Q: The target is a glyoxalase/fosfomycin resistance/dioxygenase domain-containing protein, possibly just one domain of it, and the binder is an 88-residue minibinder.

Target: MSKPETVDEKQAAPMAPFHLAVPVHSMKEAKHFYGTILALQEGHGTTQYQIYNMWGHQLVIHDAGPTYRCLDLPVAHDEIPMPHFGVCLSVPEFQWLAKHLTTQRVTFHIKPHVRYEGTHGEQWKMFLKDPSGNNLEFKALRDATKLLAKYDV

Starting binder: MARVLGAKTEEIDGQEKVVIVFTDRDGDQAIVDIPASQASIRDDDEDSDDDDEILIVEIRARKQIDELRFDGHELTDDGHVHVVRRRR

Predicted complex (target, then binder):
């Protein structure tokens, strides 16, 4: 008979999962990208949509027909594609995903890289496009507690 | 174009560092902390209006200069970066 193990750590309430739906031009190609290349767990789906577990958030792809393409905004500055979506990962998760995507021979729109290395503002970023041109950004902050910090310097 | 939001010398983990908060060209707020041996902050009180005090941050660390120059700032004639922010 094992002793009951007491977990006395009071967890903060989980953040509510974010939900995002994006259009895609081909369910077959999108399922390969999200389910195989990104290796996301599939949830419920039909021929018209598919739910994915995106690091605990709900992503839904919807069939928008074969002519749909995401167009970048013509006034985007500094080569950052807009609109885009994604997840702020831990640094180890980001590095694992970057290695995995490289093994899958993904063409990155912006290759994985680090900025402000060695400082409190150190961050990792990468951008890639799905088959419909939807833009994904994955990023990681050295100090995740700074995600919403407003500094008074 | 990078825009400094503030700069301050602060002791972090027993080391004096120059801490700079700024908005980079991507619109992200970022912070860098540079050893005080490799950066300094001066108030520029030349004939400028005191209500518009200007901070000059001199950065001598090559890697930090490259990061900030990449975000749209200019090098000075001596190869250092002067980052200027007006106080509120």

How does this design sit?

A: All structures and binding effects here are computed, not measured. The binder's first three strands and its helix face the target. Binder F22, A30, V32 and E67 gather around target Y116, while I12, I31 and D33 meet target H120. Binder D24, D26, D28 and D71 form salt bridges with target R115, K125 or both, and K8 and V21 reach the target's C-terminal tail.

Q: Should G6->Q/A7->Y/E67->F go into an affinity-maturation round?

A: No; it is predicted to undermine binding severely. Binder G6 and A7, on the first strand, only graze target V153, while helix residue E67 lies against target R115 and hydrogen-bonds to the Y116 backbone. Phenylalanine's side chain cannot make that bond, but the mutant has no reliable pose, and any of the mutations could be responsible.

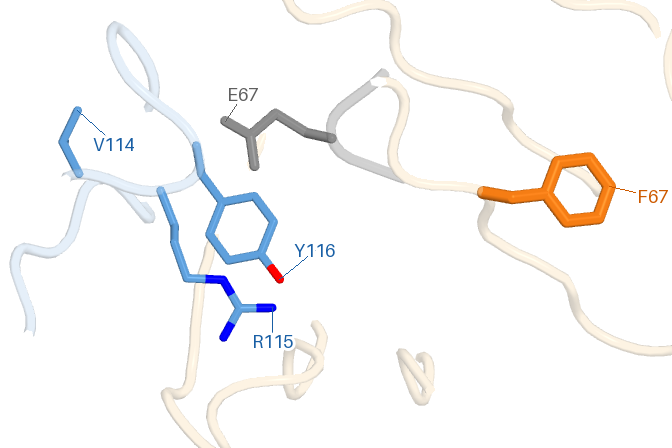
E67->F near target V114, R115 and Y116, overlaid on the earlier pose, with the old side chain gray, the new one orange and target residues blue. Only one of the repeated predictions is pictured each time, with dashes for its possible hydrogen bonds; the discussion ignores those that don't recur across predictions.

Q: Is R25->D/D71->E a gain-of-affinity change?

A: No, predicted affinity drops sharply. Binder loop residue R25 brushes target D78, and helix residue D71 bonds with target R115 and Y116. The model cannot place this mutant with confidence. An aspartate might repel D78, or the longer glutamate might overshoot its partners.

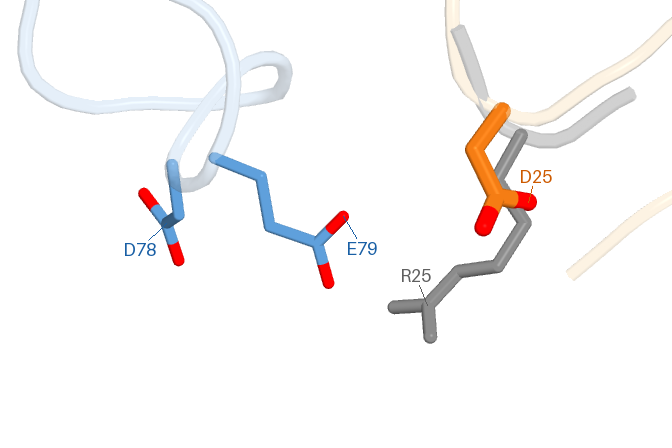
R25->D beside target D78 and E79.

Q: Does F22->Y/D28->E/E67->Y strengthen binding?

A: No, modelled binding gets much weaker, with no trustworthy pose. In the baseline, binder F22 and E67 touch target Y116, and D28 pairs with target K125. Every replacement is larger, so crowding is plausible, though their effects cannot be separated.

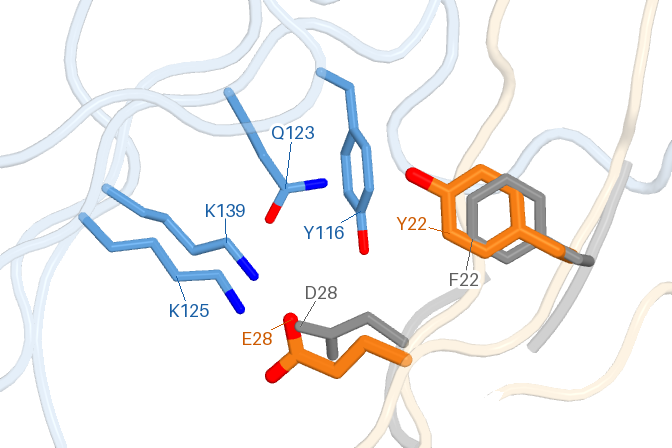
D28->E and F22->Y with target Y116, Q123, K125 and K139, overlaid on the earlier pose.

Q: What happens when the binder carries K8->S/D24->F?

A: Binding is expected to deteriorate greatly, and the docking becomes uncertain. Binder K8 rests against target V153, while D24, on the second strand, bonds with target R115 and Y116. Serine has less reach, and phenylalanine offers neither a charge nor a hydrogen-bond partner. Either loss could matter.

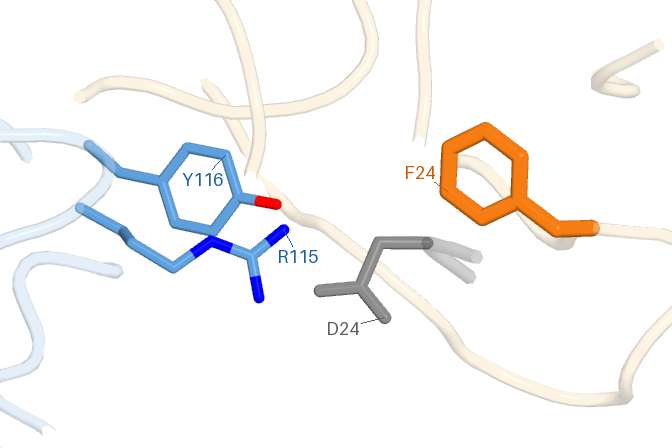
D24->F near target R115 and Y116, overlaid on the earlier pose.

Q: Can you tell me whether K63->V improves or worsens binding?

A: It worsens it greatly in the prediction, leaving no dependable pose. Binder K63 forms a salt bridge with target E117, which valine cannot do. Valine also suits helices poorly, so the cause could lie in the binder's own structure. The starting design remains the baseline.

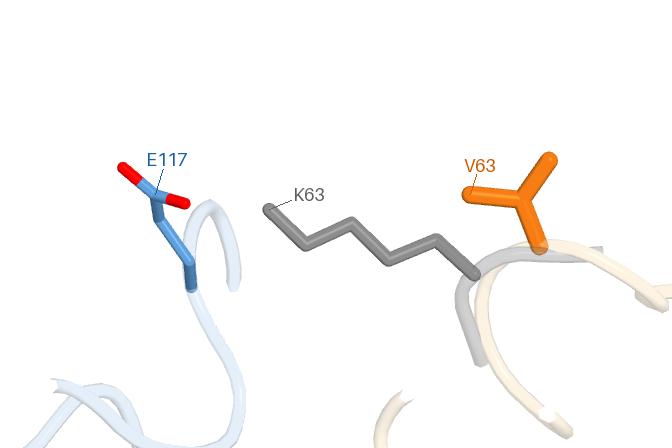
K63->V near target E117, overlaid on the earlier pose.

Q: Should I31->W/R62->P/E67->D go forward for maturation?

A: Yes; it seems to boost predicted binding, and all three mutations enter the baseline. On the binder's third strand, I31 touches target H120 and Y151 and makes backbone bonds with T119 and G121. W31 gives up those bonds but spreads across H120, G121, K146 and Y151, hydrogen-bonding to Y151. The shorter D67 gains a salt bridge with target R115, while position 62 makes no steady contact either way. The credit cannot be divided. Binder K63 loses its bridge to target E117, so that bridge appears dispensable here.

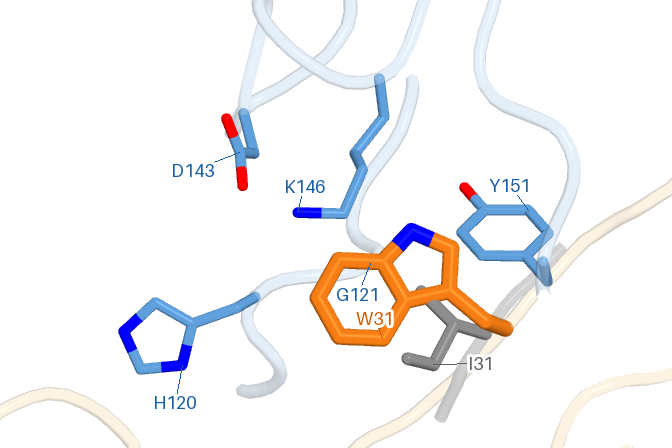
I31->W among target H120, G121, D143, K146 and Y151.

Q: Does V21->A/F22->E bring a gain in affinity?

A: No, computed affinity falls steeply, and no convincing pose emerges. These second-strand binder residues touch target Y151 and Y116, respectively. Shrinking one and charging the other probably removes useful nonpolar surface against the tyrosines.

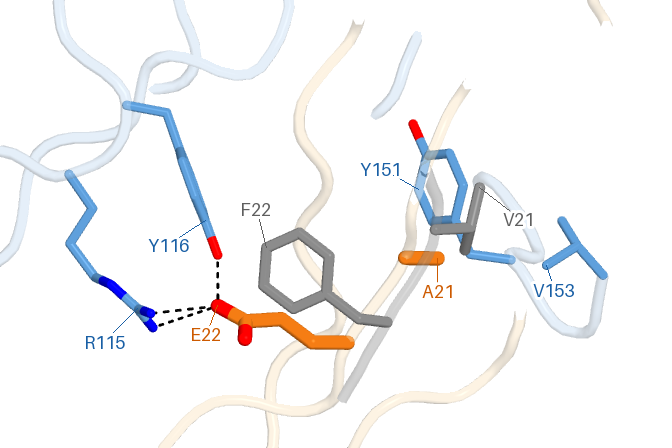
F22->E and V21->A with target R115, Y116, Y151 and V153.

Q: Does W31->H make binding stronger?

A: No, predicted binding gets far weaker. Binder H31 still touches target H120, G121 and K146 and bonds to the G121 backbone, but loses Y151. Binder D67 and D71 also lose their bridges to target R115. The smaller ring apparently cannot span the site as tryptophan does.

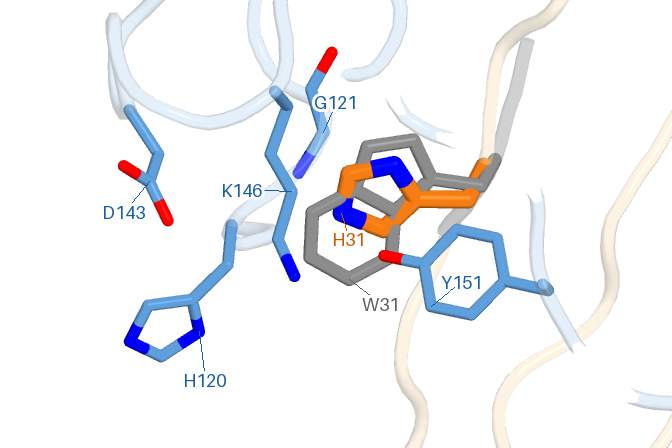
W31->H among target H120, G121, D143, K146 and Y151.

Q: What happens to binding with V21->A/W31->Y/D67->E?

A: It probably deteriorates, by the prediction. Binder A21 still touches target Y151. Y31 covers the same target residues as tryptophan but hydrogen-bonds to the H120 backbone instead of Y151, and E67 lacks aspartate's bridge to target R115. Either changed bond might contribute, as might binder D28 now lying near the like-charged target E137.

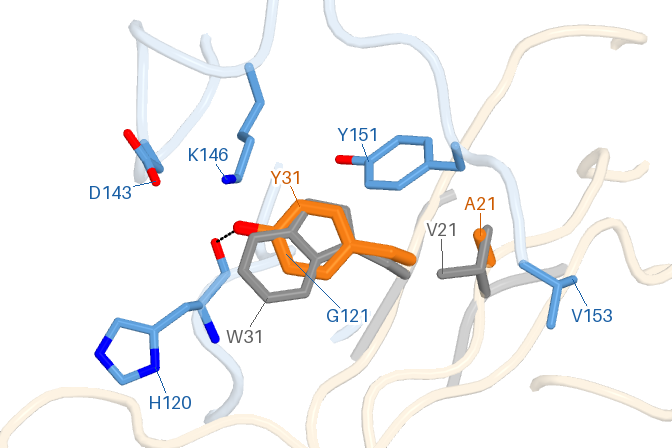
W31->Y and V21->A with target H120, G121, D143, K146, Y151 and V153.

Q: Does G6->E/D28->K improve or worsen binding?

A: It worsens modelled binding markedly, and the binder's position becomes unclear. Binder G6 hardly meets target V153, but D28 pairs with target K125. Lysine would turn that attraction into repulsion, a likely explanation, although G6->E may contribute.

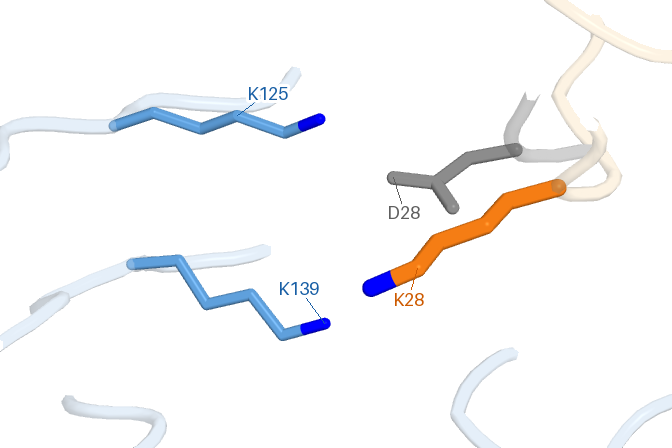
D28->K near target K125 and K139.

Q: Does M1->I belong in a maturation round?

A: No; it seems to weaken predicted binding. The backbone of the binder's N-terminal M1 hydrogen-bonds to target H77, whereas I1 makes no lasting contact. Target R115 also trades its bridges with binder D67 and D71 for D24 and D26. That suggests a shifted pose, though the contacts do not show why.

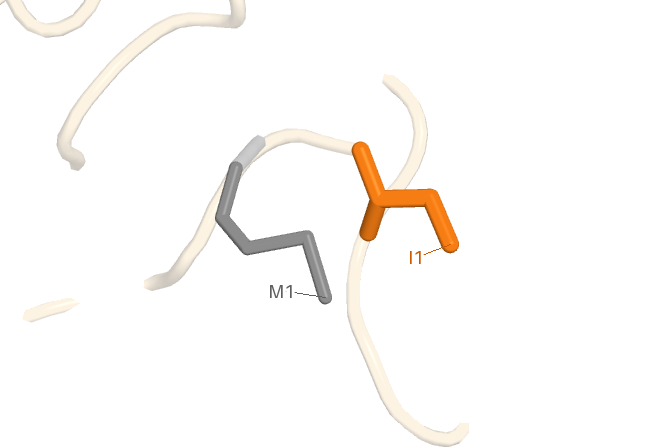
M1->I, with the old binder overlaid on the new pose and no target residue close enough to draw.

Q: Is R25->F/F70->E a gain-of-affinity change?

A: Yes, predicted affinity improves, and both mutations join the baseline. Binder R25 only skims target H77 and D78, whereas F25 settles against I80, H113 and K125, plausibly burying nonpolar surface. On the helix, E70 replaces phenylalanine's contact with target R115 with a salt bridge, as binder D67 loses its own. Binder D28 gains a bridge to target K139, though it and D26 now sit near the acidic target E137. Neither mutation can claim the gain alone.

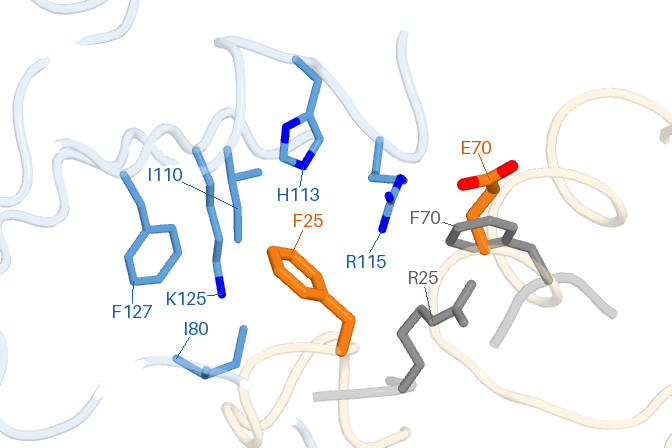
R25->F and F70->E with target I80, I110, H113, R115, K125 and F127.

Q: Does F22->R/D67->E/E70->D strengthen binding?

A: No, binding is expected to become much weaker, and the pose is unresolved. Binder F22 and D67 contact target Y116, and E70 pairs with target R115. Arginine would bring positive charge near R115, while the acid swaps keep their charge but alter their reach. Any of these could disrupt the fit.

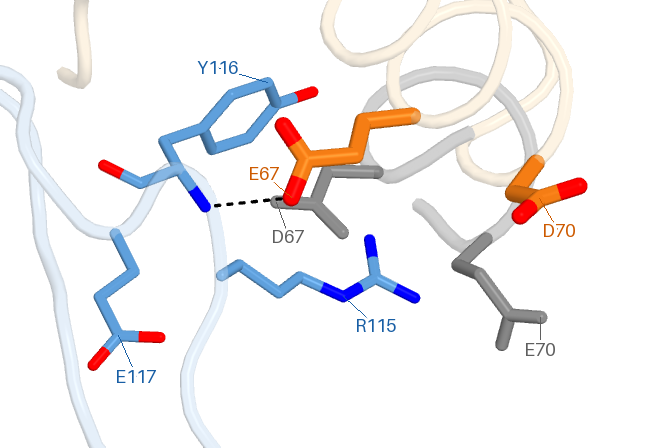
D67->E and E70->D near target R115, Y116 and E117.

Q: What happens when the binder carries G27->R?

A: Computed binding deteriorates badly. Binder G27, at the start of the third strand, has no steady target contact, and arginine merely grazes target A76. Nearby, binder F25 loses target H113 and K125. Glycine may permit a backbone turn that holds F25 in place.

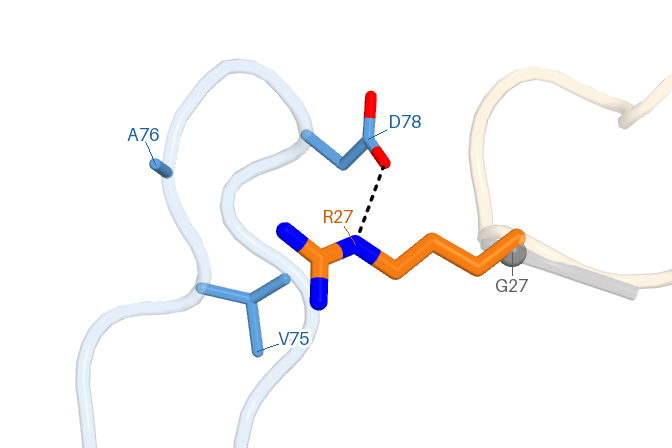
G27->R near target V75, A76 and D78.

Q: Can you tell me whether H82->R helps or hurts?

A: It improves predicted binding and becomes part of the baseline. Neither histidine nor arginine at this position on the binder's sixth strand steadily touches the target, so the contacts do not explain the gain.

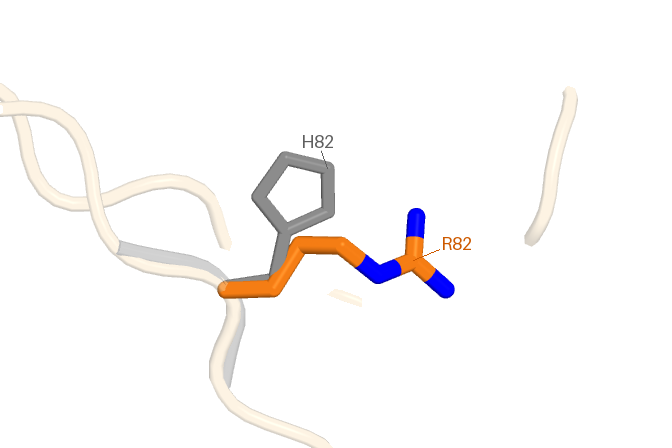
H82->R, with no target residue close enough to draw.

Q: Should D26->N/L68->A go into maturation?

A: No; it is predicted to undermine binding heavily. Binder loop residue D26 touches target I80 and F127 and bridges to K125, while the neutral N26 keeps only I80. On the helix, A68 scarcely reaches target Y116, which leucine lies against. Binder F25 also loses target I80, H113 and K125. Removing the charge near target E137 apparently does not compensate, though the two mutations are not separated.

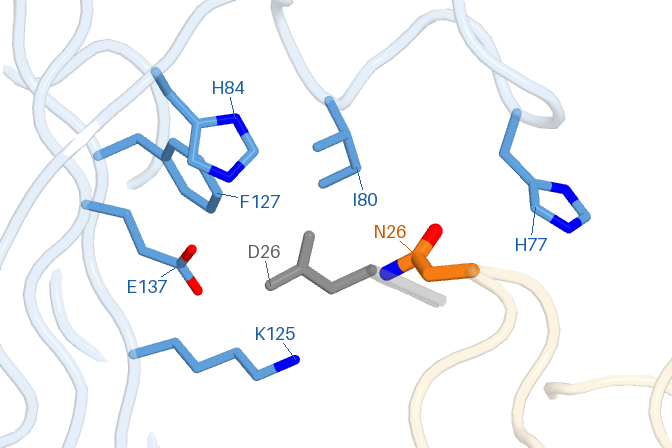
D26->N with target H77, I80, H84, K125, F127 and E137.

Q: Is F22->Y a gain-of-affinity substitution?

A: No, it greatly reduces modelled affinity. Binder Y22 keeps the contact with target Y116 and adds a hydrogen bond to it. However, binder D67 loses a backbone bond to Y116, and F25 loses target F127. Accommodating the hydroxyl may displace other contacts, so an added bond need not help.

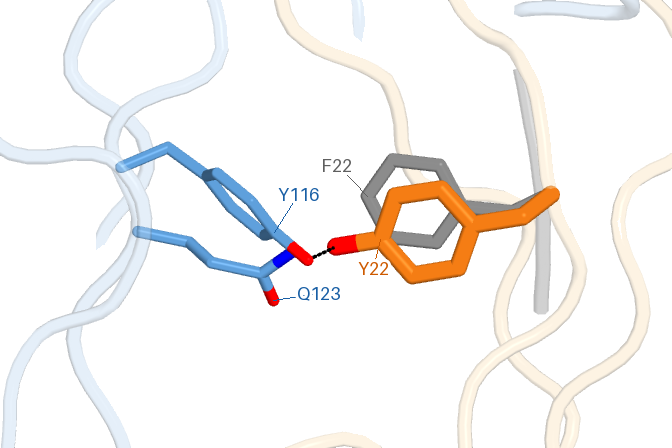
F22->Y beside target Y116 and Q123.

Q: Does I12->A/D13->E/V32->I strengthen binding?

A: No, predicted binding gets far weaker. Binder I12 touches target H120 and the adjacent loop residue D13 hydrogen-bonds to it, but neither replacement holds a contact. Binder I32 meets target Y116 and T119 just as valine does. Losing the hold on H120 is the likeliest cause, although binder F25 also slips off target F127.

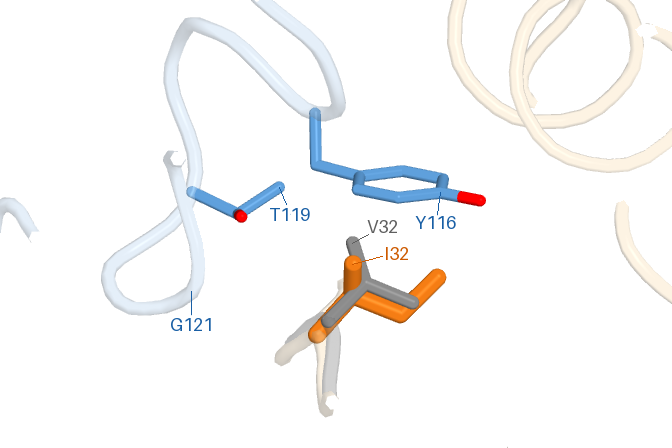
V32->I with target Y116, T119 and G121.

Q: Which design comes out best overall?

A: The one carrying R25->F/I31->W/R62->P/E67->D/F70->E/H82->R. It is predicted to bind far better than the start, with a confidently modelled interface.

Final binder: MARVLGAKTEEIDGQEKVVIVFTDFDGDQAWVDIPASQASIRDDDEDSDDDDEILIVEIRAPKQIDDLREDGHELTDDGHVRVVRRRR

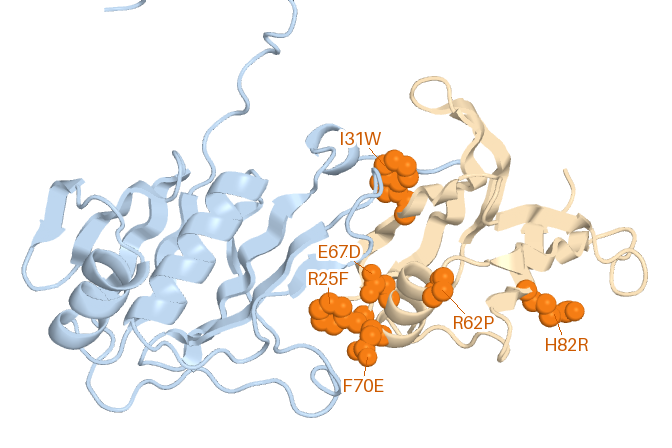
The whole final complex, with the target pale blue, the binder pale orange and side chains that differ from the start as orange spheres.

Q: What does this target want from a binder?

A: The predictions favor large aromatic side chains at two sites: binder W31 across target H120, G121, K146 and Y151, and F25 against target I80, H113, K125 and F127. They favor nonpolar F22, V32 and L68 around target Y116, with binder I12, D13 and D33 holding target H120.

They also favor acids facing the target's basic residues. Binder D24, D26 and D28 pair with target K125, D28 also with K139, and E70 and D71 with R115, while D67 hydrogen-bonds to the Y116 backbone. Many of these preferences rest on combined mutations and remain inferences.

The clearest things to avoid, each predicted to hurt by itself, are histidine at binder position 31, tyrosine at 22, arginine at 27, valine at 63 and isoleucine at 1. Mutants that neutralize, reverse or lengthen the aspartates facing the target also fare poorly, so the predictions favor preserving both their charge and their reach.